Designing a minibinder for an AsnC-type helix-turn-helix protein

One arginine stands out at this site, sitting on a target helix with another arginine a turn away on either side. The target is an HTH AsnC-type domain-containing protein from the TACK group of archaea, and the binder has 64 residues. All structures and binding effects here come from computation, not experiment.

Target sequence: MRYDLAIMLQDELNLQLLSKLCSGEGLSINLSYLSRKLRRHRNTIRERVRELIKYKVIDRPVYPFLALFKQRPLLIAVYADLPDNEKVTTWLKEDANIFAAFRIREGEYNMMLFELHESLQTYHTWRETIVKVGKIPGRSQRIPSMAVYLSNLLIEKYEPNAPIELIKRNYQEKKVTKLNGCPLDDLSLSILGHLTNGEGISVNENILAKDLGVHRRTVNDRIKKMCDTEIIWKPLCRFPSFFVPPNFILVFSLVEIRKHYEEFLKDVSSDPHVSLAYRISEGRYNLLLFEAHLSLEDYLRWESFYNSKYPECFGSIKNTYLSPNLTISIDQQKVSLGVISERLSATRESGLECDTVASKTYLQKRKRSRRQR

Starting binder: MKTLTLEEAVALVREFRAMQVDSGEDPDDPELILEIGDDVYFGYELEGSDEEFQAEVARLIREL

Modelled complex:
Amino acid sequence: MRYDLAIMLQDELNLQLLSKLCSGEGLSINLSYLSRKLRRHRNTIRERVRELIKYKVIDRPVYPFLALFKQRPLLIAVYADLPDNEKVTTWLKEDANIFAAFRIREGEYNMMLFELHESLQTYHTWRETIVKVGKIPGRSQRIPSMAVYLSNLLIEKYEPNAPIELIKRNYQEKKVTKLNGCPLDDLSLSILGHLTNGEGISVNENILAKDLGVHRRTVNDRIKKMCDTEIIWKPLCRFPSFFVPPNFILVFSLVEIRKHYEEFLKDVSSDPHVSLAYRISEGRYNLLLFEAHLSLEDYLRWESFYNSKYPECFGSIKNTYLSPNLTISIDQQKVSLGVISERLSATRESGLECDTVASKTYLQKRKRSRRQR
Amino acid sequence: MKTLTLEEAVALVREFRAMQVDSGEDPDDPELILEIGDDVYFGYELEGSDEEFQAEVARLIREL
């Protein structure tokens, strides 16, 4: 039986720790692990990782807040016509429900928003509030393109590192020799593969224990329990723009699969273009895809390939082509941290006790971890 | 992720180094100082130049 999620998210210490882990505080790169795995000197690994982060090829490590999807299970994708000014940009960066925003040109719409809400009622209340109180124009021009309740039973693929294989293929074909100006080689590609898959990332438990006023063992035990109960996923480095590496585009697809549904889904499970696949029921569309492609032409070749492999597979398709260079810069963890903050405030108001272990013993476990590199 | 100025980041390295005494580690071990520098570098955003931060870590080692 899984641990009670509600009880764990009512504990002040868990919430404080969760806030730090999901923001990336106290996370580091396990250089000894990568050095052994890749058979290269630790200093060489260090400098390559620093370059990849400096050039924004990947972000610094974070723990994804996996329980977010139970806290806000409604995904809404919205076409909007919003003024391009600082008030709107600030709202997009700060609103607790908006996790991604892309500049687009789709008929009369200039923005694609991805939002997480608790329910349709919460969404409607929030929408009325931002129009009337926030005075954000364009409410009448915001049209949901889909609304999907996220469920593990409907997820066919969740693989944020899937595009690593695309980068490798295009590197071998000399179509991609750098990402965001960072030159690529075999070592940097191997490092990307590990870090985006959650390998070679460590927790500095001493920093976290000091900040929280607890023993290092308490930090370790709480992290383990949160992982075991699927509150957090594995720590990893993400691409900065919504699972899509620099120099690629994101194709957001609503797809009607008419024939070969299960055969196509089996191929999708191993297809490096697809980072997210989700069964939906949205009018005629029965599948949602988030895809990375080097170009529109590469997407069209991908679509043509499957039409040839599975004749009459695709019915209607509604694509939105999103560029990571046209993303409004939103912290990918903003919505998660907002939920954690709301829970923390609620816990403090109810007077729930925070378990505190008085003593701080901090570098011992980290030193043994580092020496095992 | 918390953003640090260069001065804040260097101060954090000095603080973590000082904690080595409490744990029985050698705070004057250059390799441990480099590892602490990496923990700060990877765990935070820095406002300044990465090269300036690394130079400060190297200076701390030279002050041994």

Each round makes replacements in the incumbent, the best design so far, and is judged against it.

Round 1. Q: What do M1S, E25Y and E45V do together? A: They are predicted to impair binding, and no reliable pose emerges. In the starting binder, Met1 lies against target Gly24 and Arg60, Glu45 pairs with that same arginine, and Glu25 has no lasting contact. Shortening one loop side chain and neutralizing another may weaken the hold on Arg60. The starting design stays.

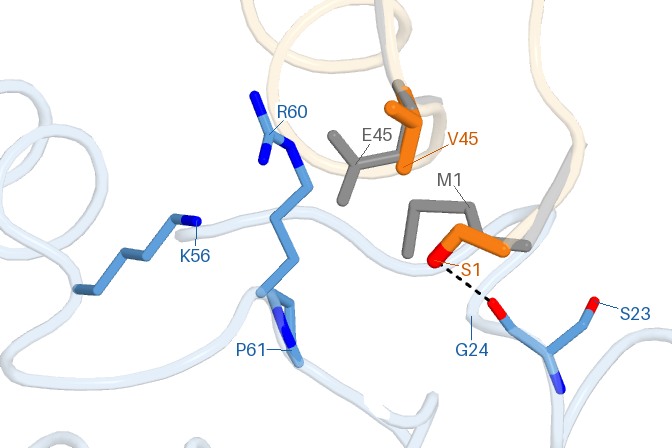
M1S and E45V near target Gly24 and Arg60, with old side chains gray, new ones orange and target residues blue. Here and below, any dashes link polar atoms that lie close in one sampled model; the text counts only contacts that most of the models share.

Round 2. Q: How does D50E, in the binder's third helix, fare? A: It is expected to hurt. Binder Asp50 has no steady partner on the target, yet lengthening it leaves the pose uncertain. The contacts do not explain this, and the aspartate is kept.

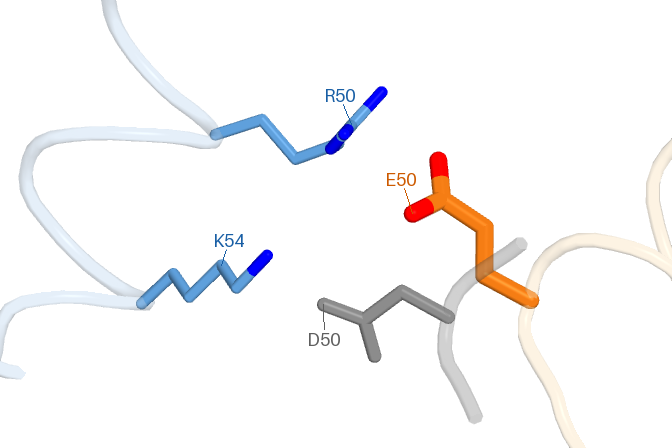
D50E beside target Arg50 and Lys54.

Round 3. Q: What follows from E35Q, D38E and G43N in the second helix? A: The modelled interface improves greatly. Binder Gln35 trades a salt bridge with target Arg42 for hydrogen bonds to Ser28 and the backbone of Ile29 and Leu31. Like the aspartate before it, binder Glu38 rests on target Leu31 and Arg46, though here it bridges only to Arg50. Where glycine merely grazed the target, Asn43 bonds to the backbone of Gly26 and Leu27 and packs against Gly26 and Ile207. Amides suit exposed backbone because they both donate and accept hydrogen bonds. The pose also shifts, taking binder Met1 off the target, so the gain cannot be assigned to one replacement. All three enter the incumbent.

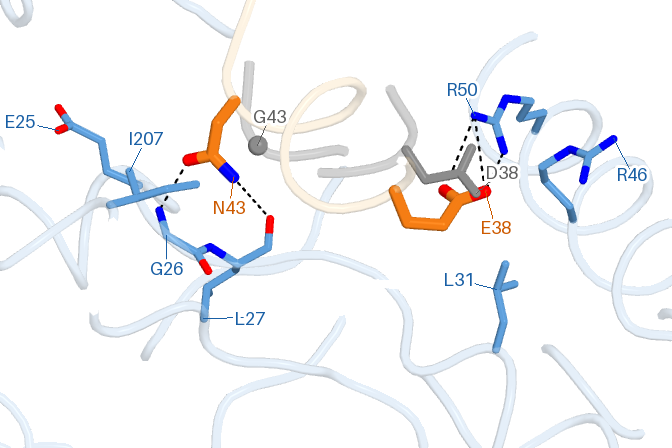
D38E and G43N with target Gly26, Leu27, Arg46 and Arg50.

Round 4. Q: What about Q20M, Q35N and Q54E? A: Predicted binding is reduced. The shorter binder Asn35 bonds to target Ser32 and Arg42 in place of Ser28 and the nearby backbone, suggesting that glutamine's reach matters. Binder Glu54 gains salt bridges to target Arg46 and Arg50, but binder Asp50 loses the one it had acquired with Arg50. Position 20 remains marginal. None is adopted.

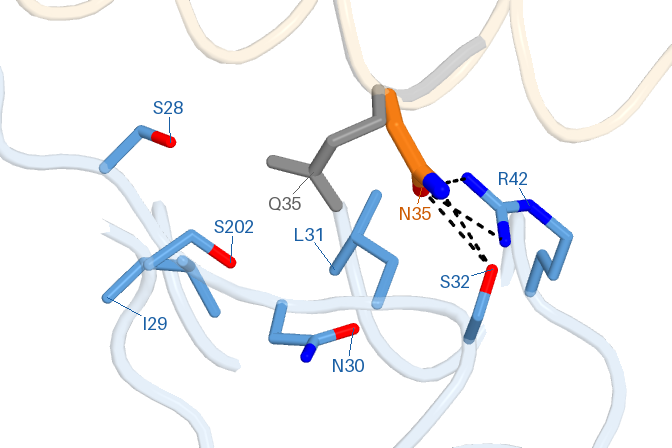
Q35N among target Ser28, Ile29, Leu31, Ser32 and Arg42.

Round 5. Q: What happens with F16L, E38Q and F42M? A: They are predicted to destabilize the complex severely, leaving no dependable pose. In the incumbent, binder Phe16 covers target Asn206, Ile207 and Lys210, while Phe42 sits against Ser28, Ile29, Ile53 and Arg60. Both broad rings go at once, along with the charge that pairs binder Glu38 with target Arg50, and any of these losses could contribute. The incumbent stands.

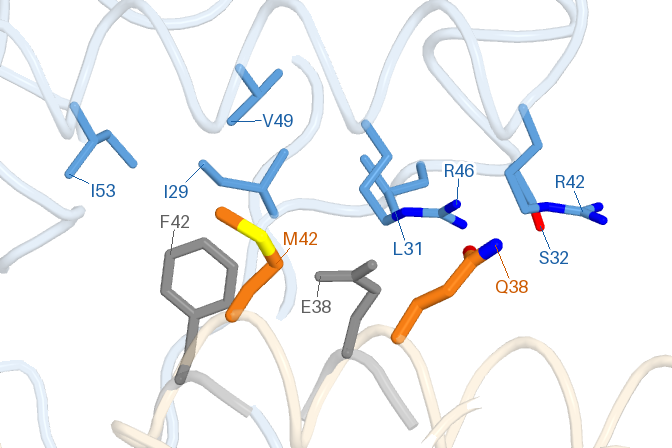
F42M and E38Q near target Ile29, Leu31, Arg46 and Ile53.

Round 6. Q: What is the effect of L34A alone? A: It is predicted to improve binding. Leucine and alanine both touch target Arg42, so the contacts offer no clear reason. Alanine favors helices and may simply fit more easily beside the long arginine. Ala34 is carried forward.

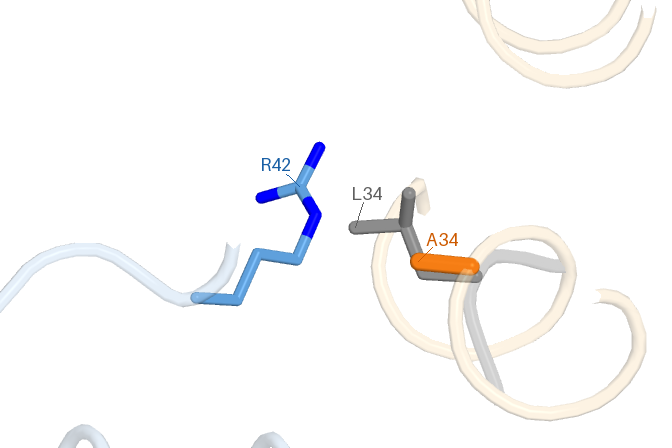
L34A next to target Arg42.

Round 7. Q: And E38Q by itself? A: The modelled interface deteriorates sharply. In this incumbent, binder Glu38 forms salt bridges with target Arg46 and Arg50 and packs against Leu31 and Arg46. Glutamine retains only the Leu31 contact. Since the two side chains are nearly the same size, the negative charge appears to be what counts. Glu38 stays.

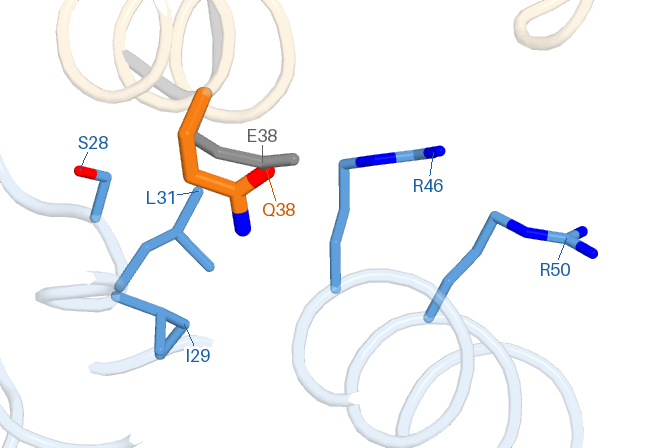
E38Q with target Leu31, Arg46 and Arg50.

Round 8. Q: Where do L12Q, F16Y and Y44A lead? A: They are expected to hurt badly. Binder Tyr16 keeps target Ile207 but loses phenylalanine's contacts with Asn206 and Lys210, perhaps because the hydroxyl displaces the ring. Binder positions 12 and 44 lose their faint touches on target Lys210 and Ile207, respectively, and binder Glu31 parts from target Arg42. The set is discarded.

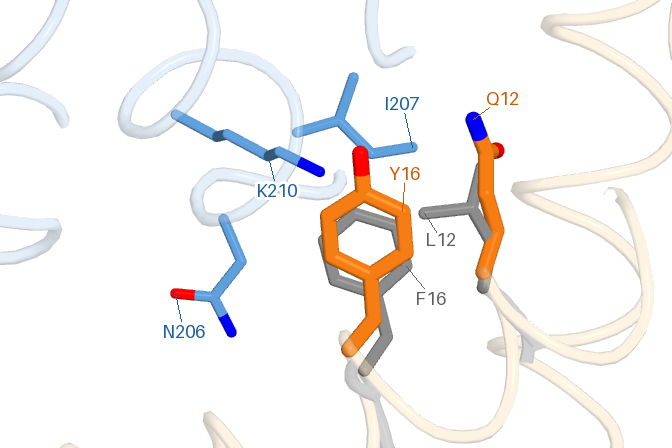
F16Y and L12Q facing target Asn206, Ile207 and Lys210.

Round 9. Q: How do E15K, Q20R and Y44Q turn out? A: Predicted binding is greatly reduced, and the binder's placement becomes uncertain. In the incumbent, Glu15 pairs with target Lys210, Gln20 hydrogen-bonds to Asn204, and Tyr44 brushes Ile207. Two new positive charges on the first helix plausibly repel this basic surface, though their effects are not separated from that of Y44Q. Nothing is kept.

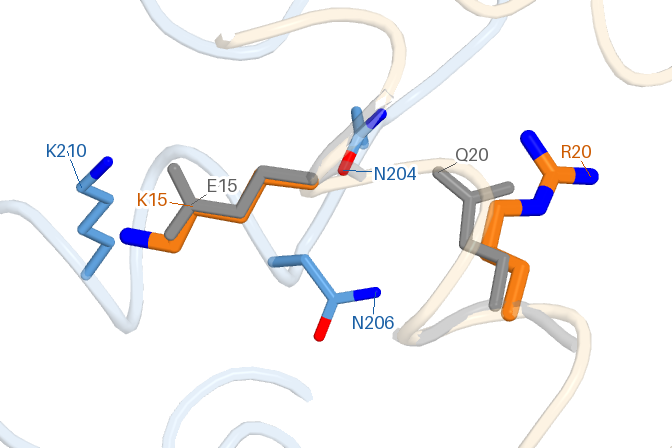
Q20R and E15K, laid onto the earlier design's pose, near target Asn204, Asn206 and Lys210.

Round 10. Q: What does the single replacement D39E do? A: It is predicted to impair binding heavily, with no trustworthy pose. Binder Asp39 hydrogen-bonds to target Ser28 and Asn204, linking two stretches far apart in sequence. Glutamate has the same charge, so its extra methylene probably overshoots a tight polar spot. Asp39 remains.

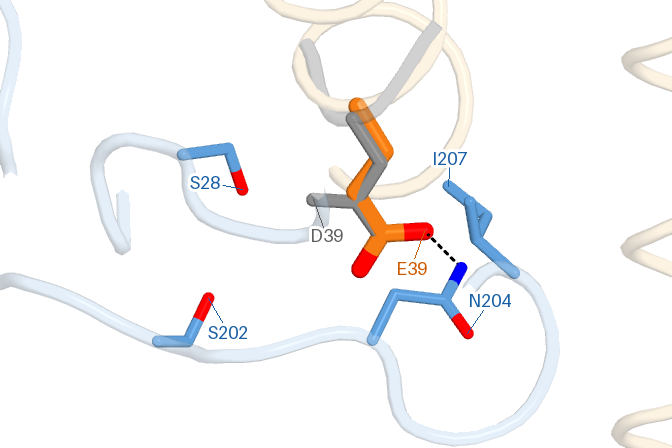
D39E near target Ser28, Ser202 and Asn204.

Round 11. Q: What comes of A34P, Q35E and N43T? A: The trio is predicted to destabilize the complex strongly, and no pose is well defined. Proline at the binder position touching target Arg42 could distort the second helix. Glutamate cannot donate hydrogen bonds as binder Gln35 can, and threonine may fall short of the target backbone that Asn43 holds at Gly26 and Leu27. The incumbent is unchanged.

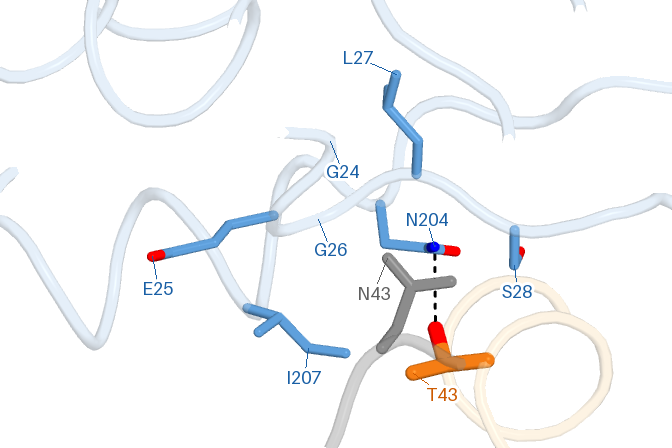
N43T beside target Gly26, Leu27 and Ile207.

Round 12. Q: What is the result of S23D, F42Y and A58E? A: The modelled interface improves. Binder Asp23 turns a glancing contact with target Arg216 into a salt bridge, and Glu58 forms one with target Arg46 where alanine had no steady partner. Tyr42 preserves most of phenylalanine's packing and its backbone hydrogen bond to target Arg60. Elsewhere, binder Gln54 gains a hydrogen bond to target Arg50 as binder Asp50 loses its bridge there. The new charge pairs are a plausible cause, but neither is tested alone. This becomes the incumbent.

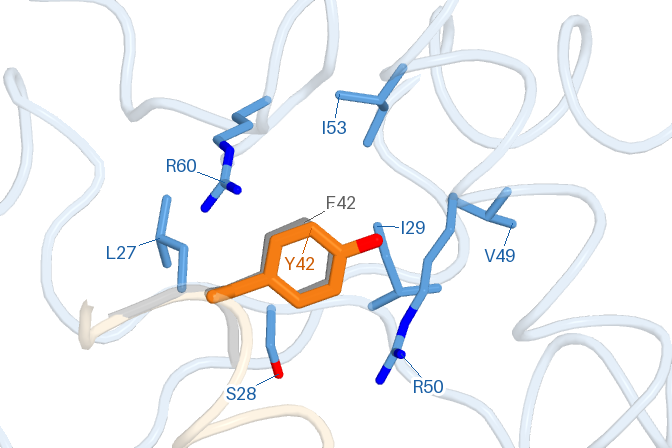
F42Y among target Ser28, Ile29, Ile53 and Arg60.

Round 13. Q: How does the design respond to Q35N, D39E and E58Q? A: Predicted binding drops steeply, and the pose is unresolved. Binder Gln35 and Asp39 both bond to target Ser28, and here one is shortened while the other is lengthened. E58Q also removes a charge paired with target Arg46. Given round 10, D39E could be enough to account for the drop. All three are dropped.

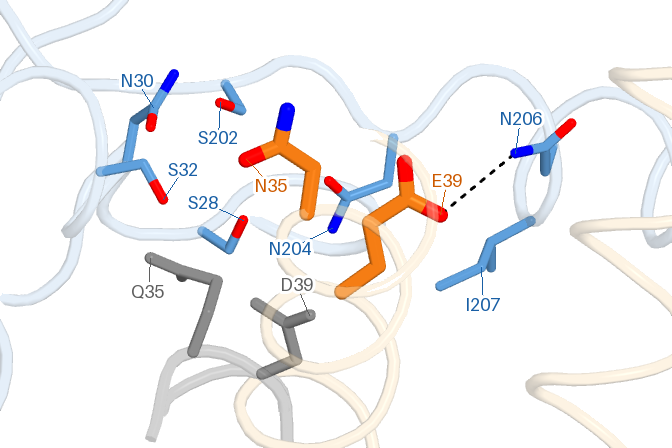
D39E and Q35N near target Ser28, Ser202 and Asn204.

Round 14. Q: What of L12Y, D39E and Y41H? A: They are expected to hurt considerably, again without a convincing pose. Binder Leu12 only skims target Lys210, whereas Tyr41 lies against target Arg50, a contact that histidine's smaller ring might weaken. With D39E present, little can be concluded about either. The incumbent holds.

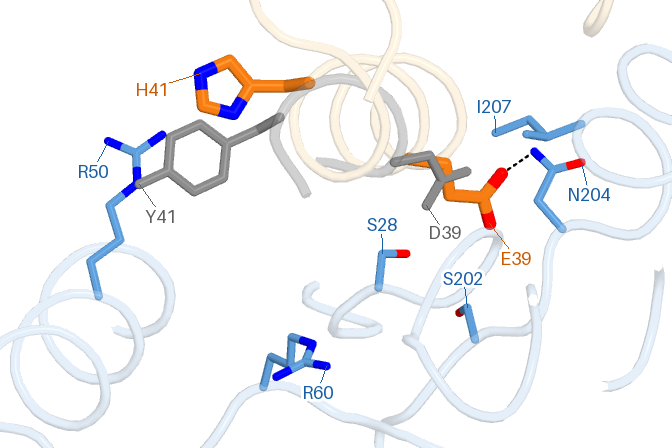
D39E and Y41H with target Ser28, Arg50 and Asn204.

Round 15. Q: What do D39T, Y41Q and Q54F bring? A: The modelled interface deteriorates markedly. Binder Thr39 still bonds to target Ser28 and adds packing on Ile207, but loses the hydrogen bond to Asn204. Binder Gln41 and Phe54 both give up contacts with target Arg50. Target Arg46 gains a salt bridge with binder Glu38 while losing the one with Glu58. The thinner hold on Asn204 and Arg50 may explain the decline, and the set is rejected.

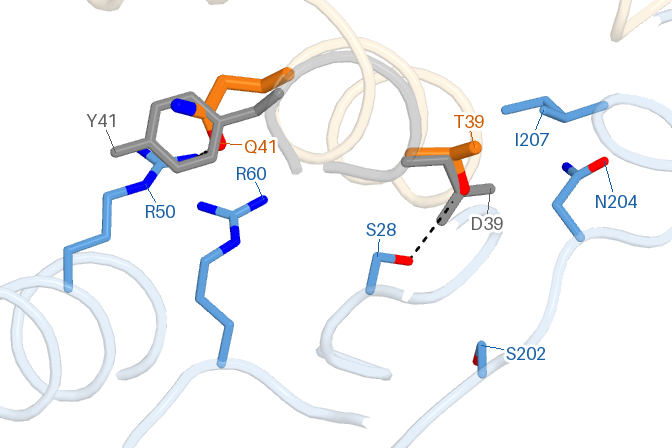
D39T and Y41Q near target Ser28, Arg50 and Asn204.

The best design overall is that of round 12, carrying S23D, L34A, E35Q, D38E, F42Y, G43N and A58E. It is predicted to bind far better than the start, with a confidently modelled interface.

Final binder: MKTLTLEEAVALVREFRAMQVDDGEDPDDPELIAQIGEDVYYNYELEGSDEEFQAEVERLIREL

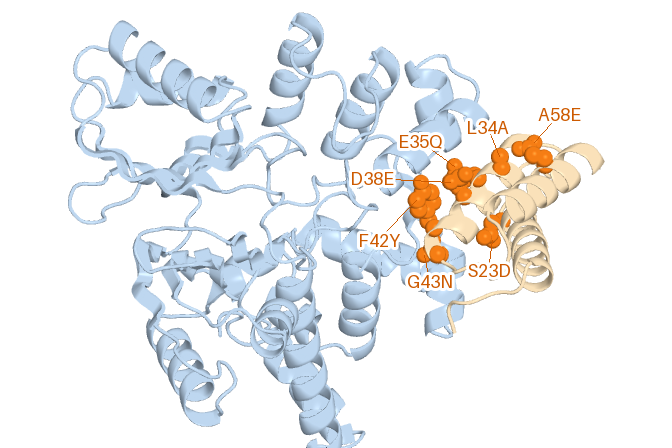
The final complex, with the target pale blue, the binder pale orange and side chains that differ from the start as orange spheres.

For this target, the predictions favor a binder whose second helix carries most of the interface. Single replacements give the firmest guidance: a negative Glu38 facing target Arg46 and Arg50, a short Asp39 between target Ser28 and Asn204, and a small Ala34 beside target Arg42.

Grouped replacements support the amides Gln35 and Asn43 along the target backbone from Gly26 to Leu31. They also favor binder rings at 16, 41 and 42, against target Ile207, Arg50 and Ile53 respectively, and acids at 15, 23 and 58, opposite target Lys210, Arg216 and Arg46. The models argue against neutralizing Glu38 or lengthening Asp39 and, less directly, against shortening Gln35, replacing Phe16, putting proline in the second helix or adding positive charge to the first helix's binding face.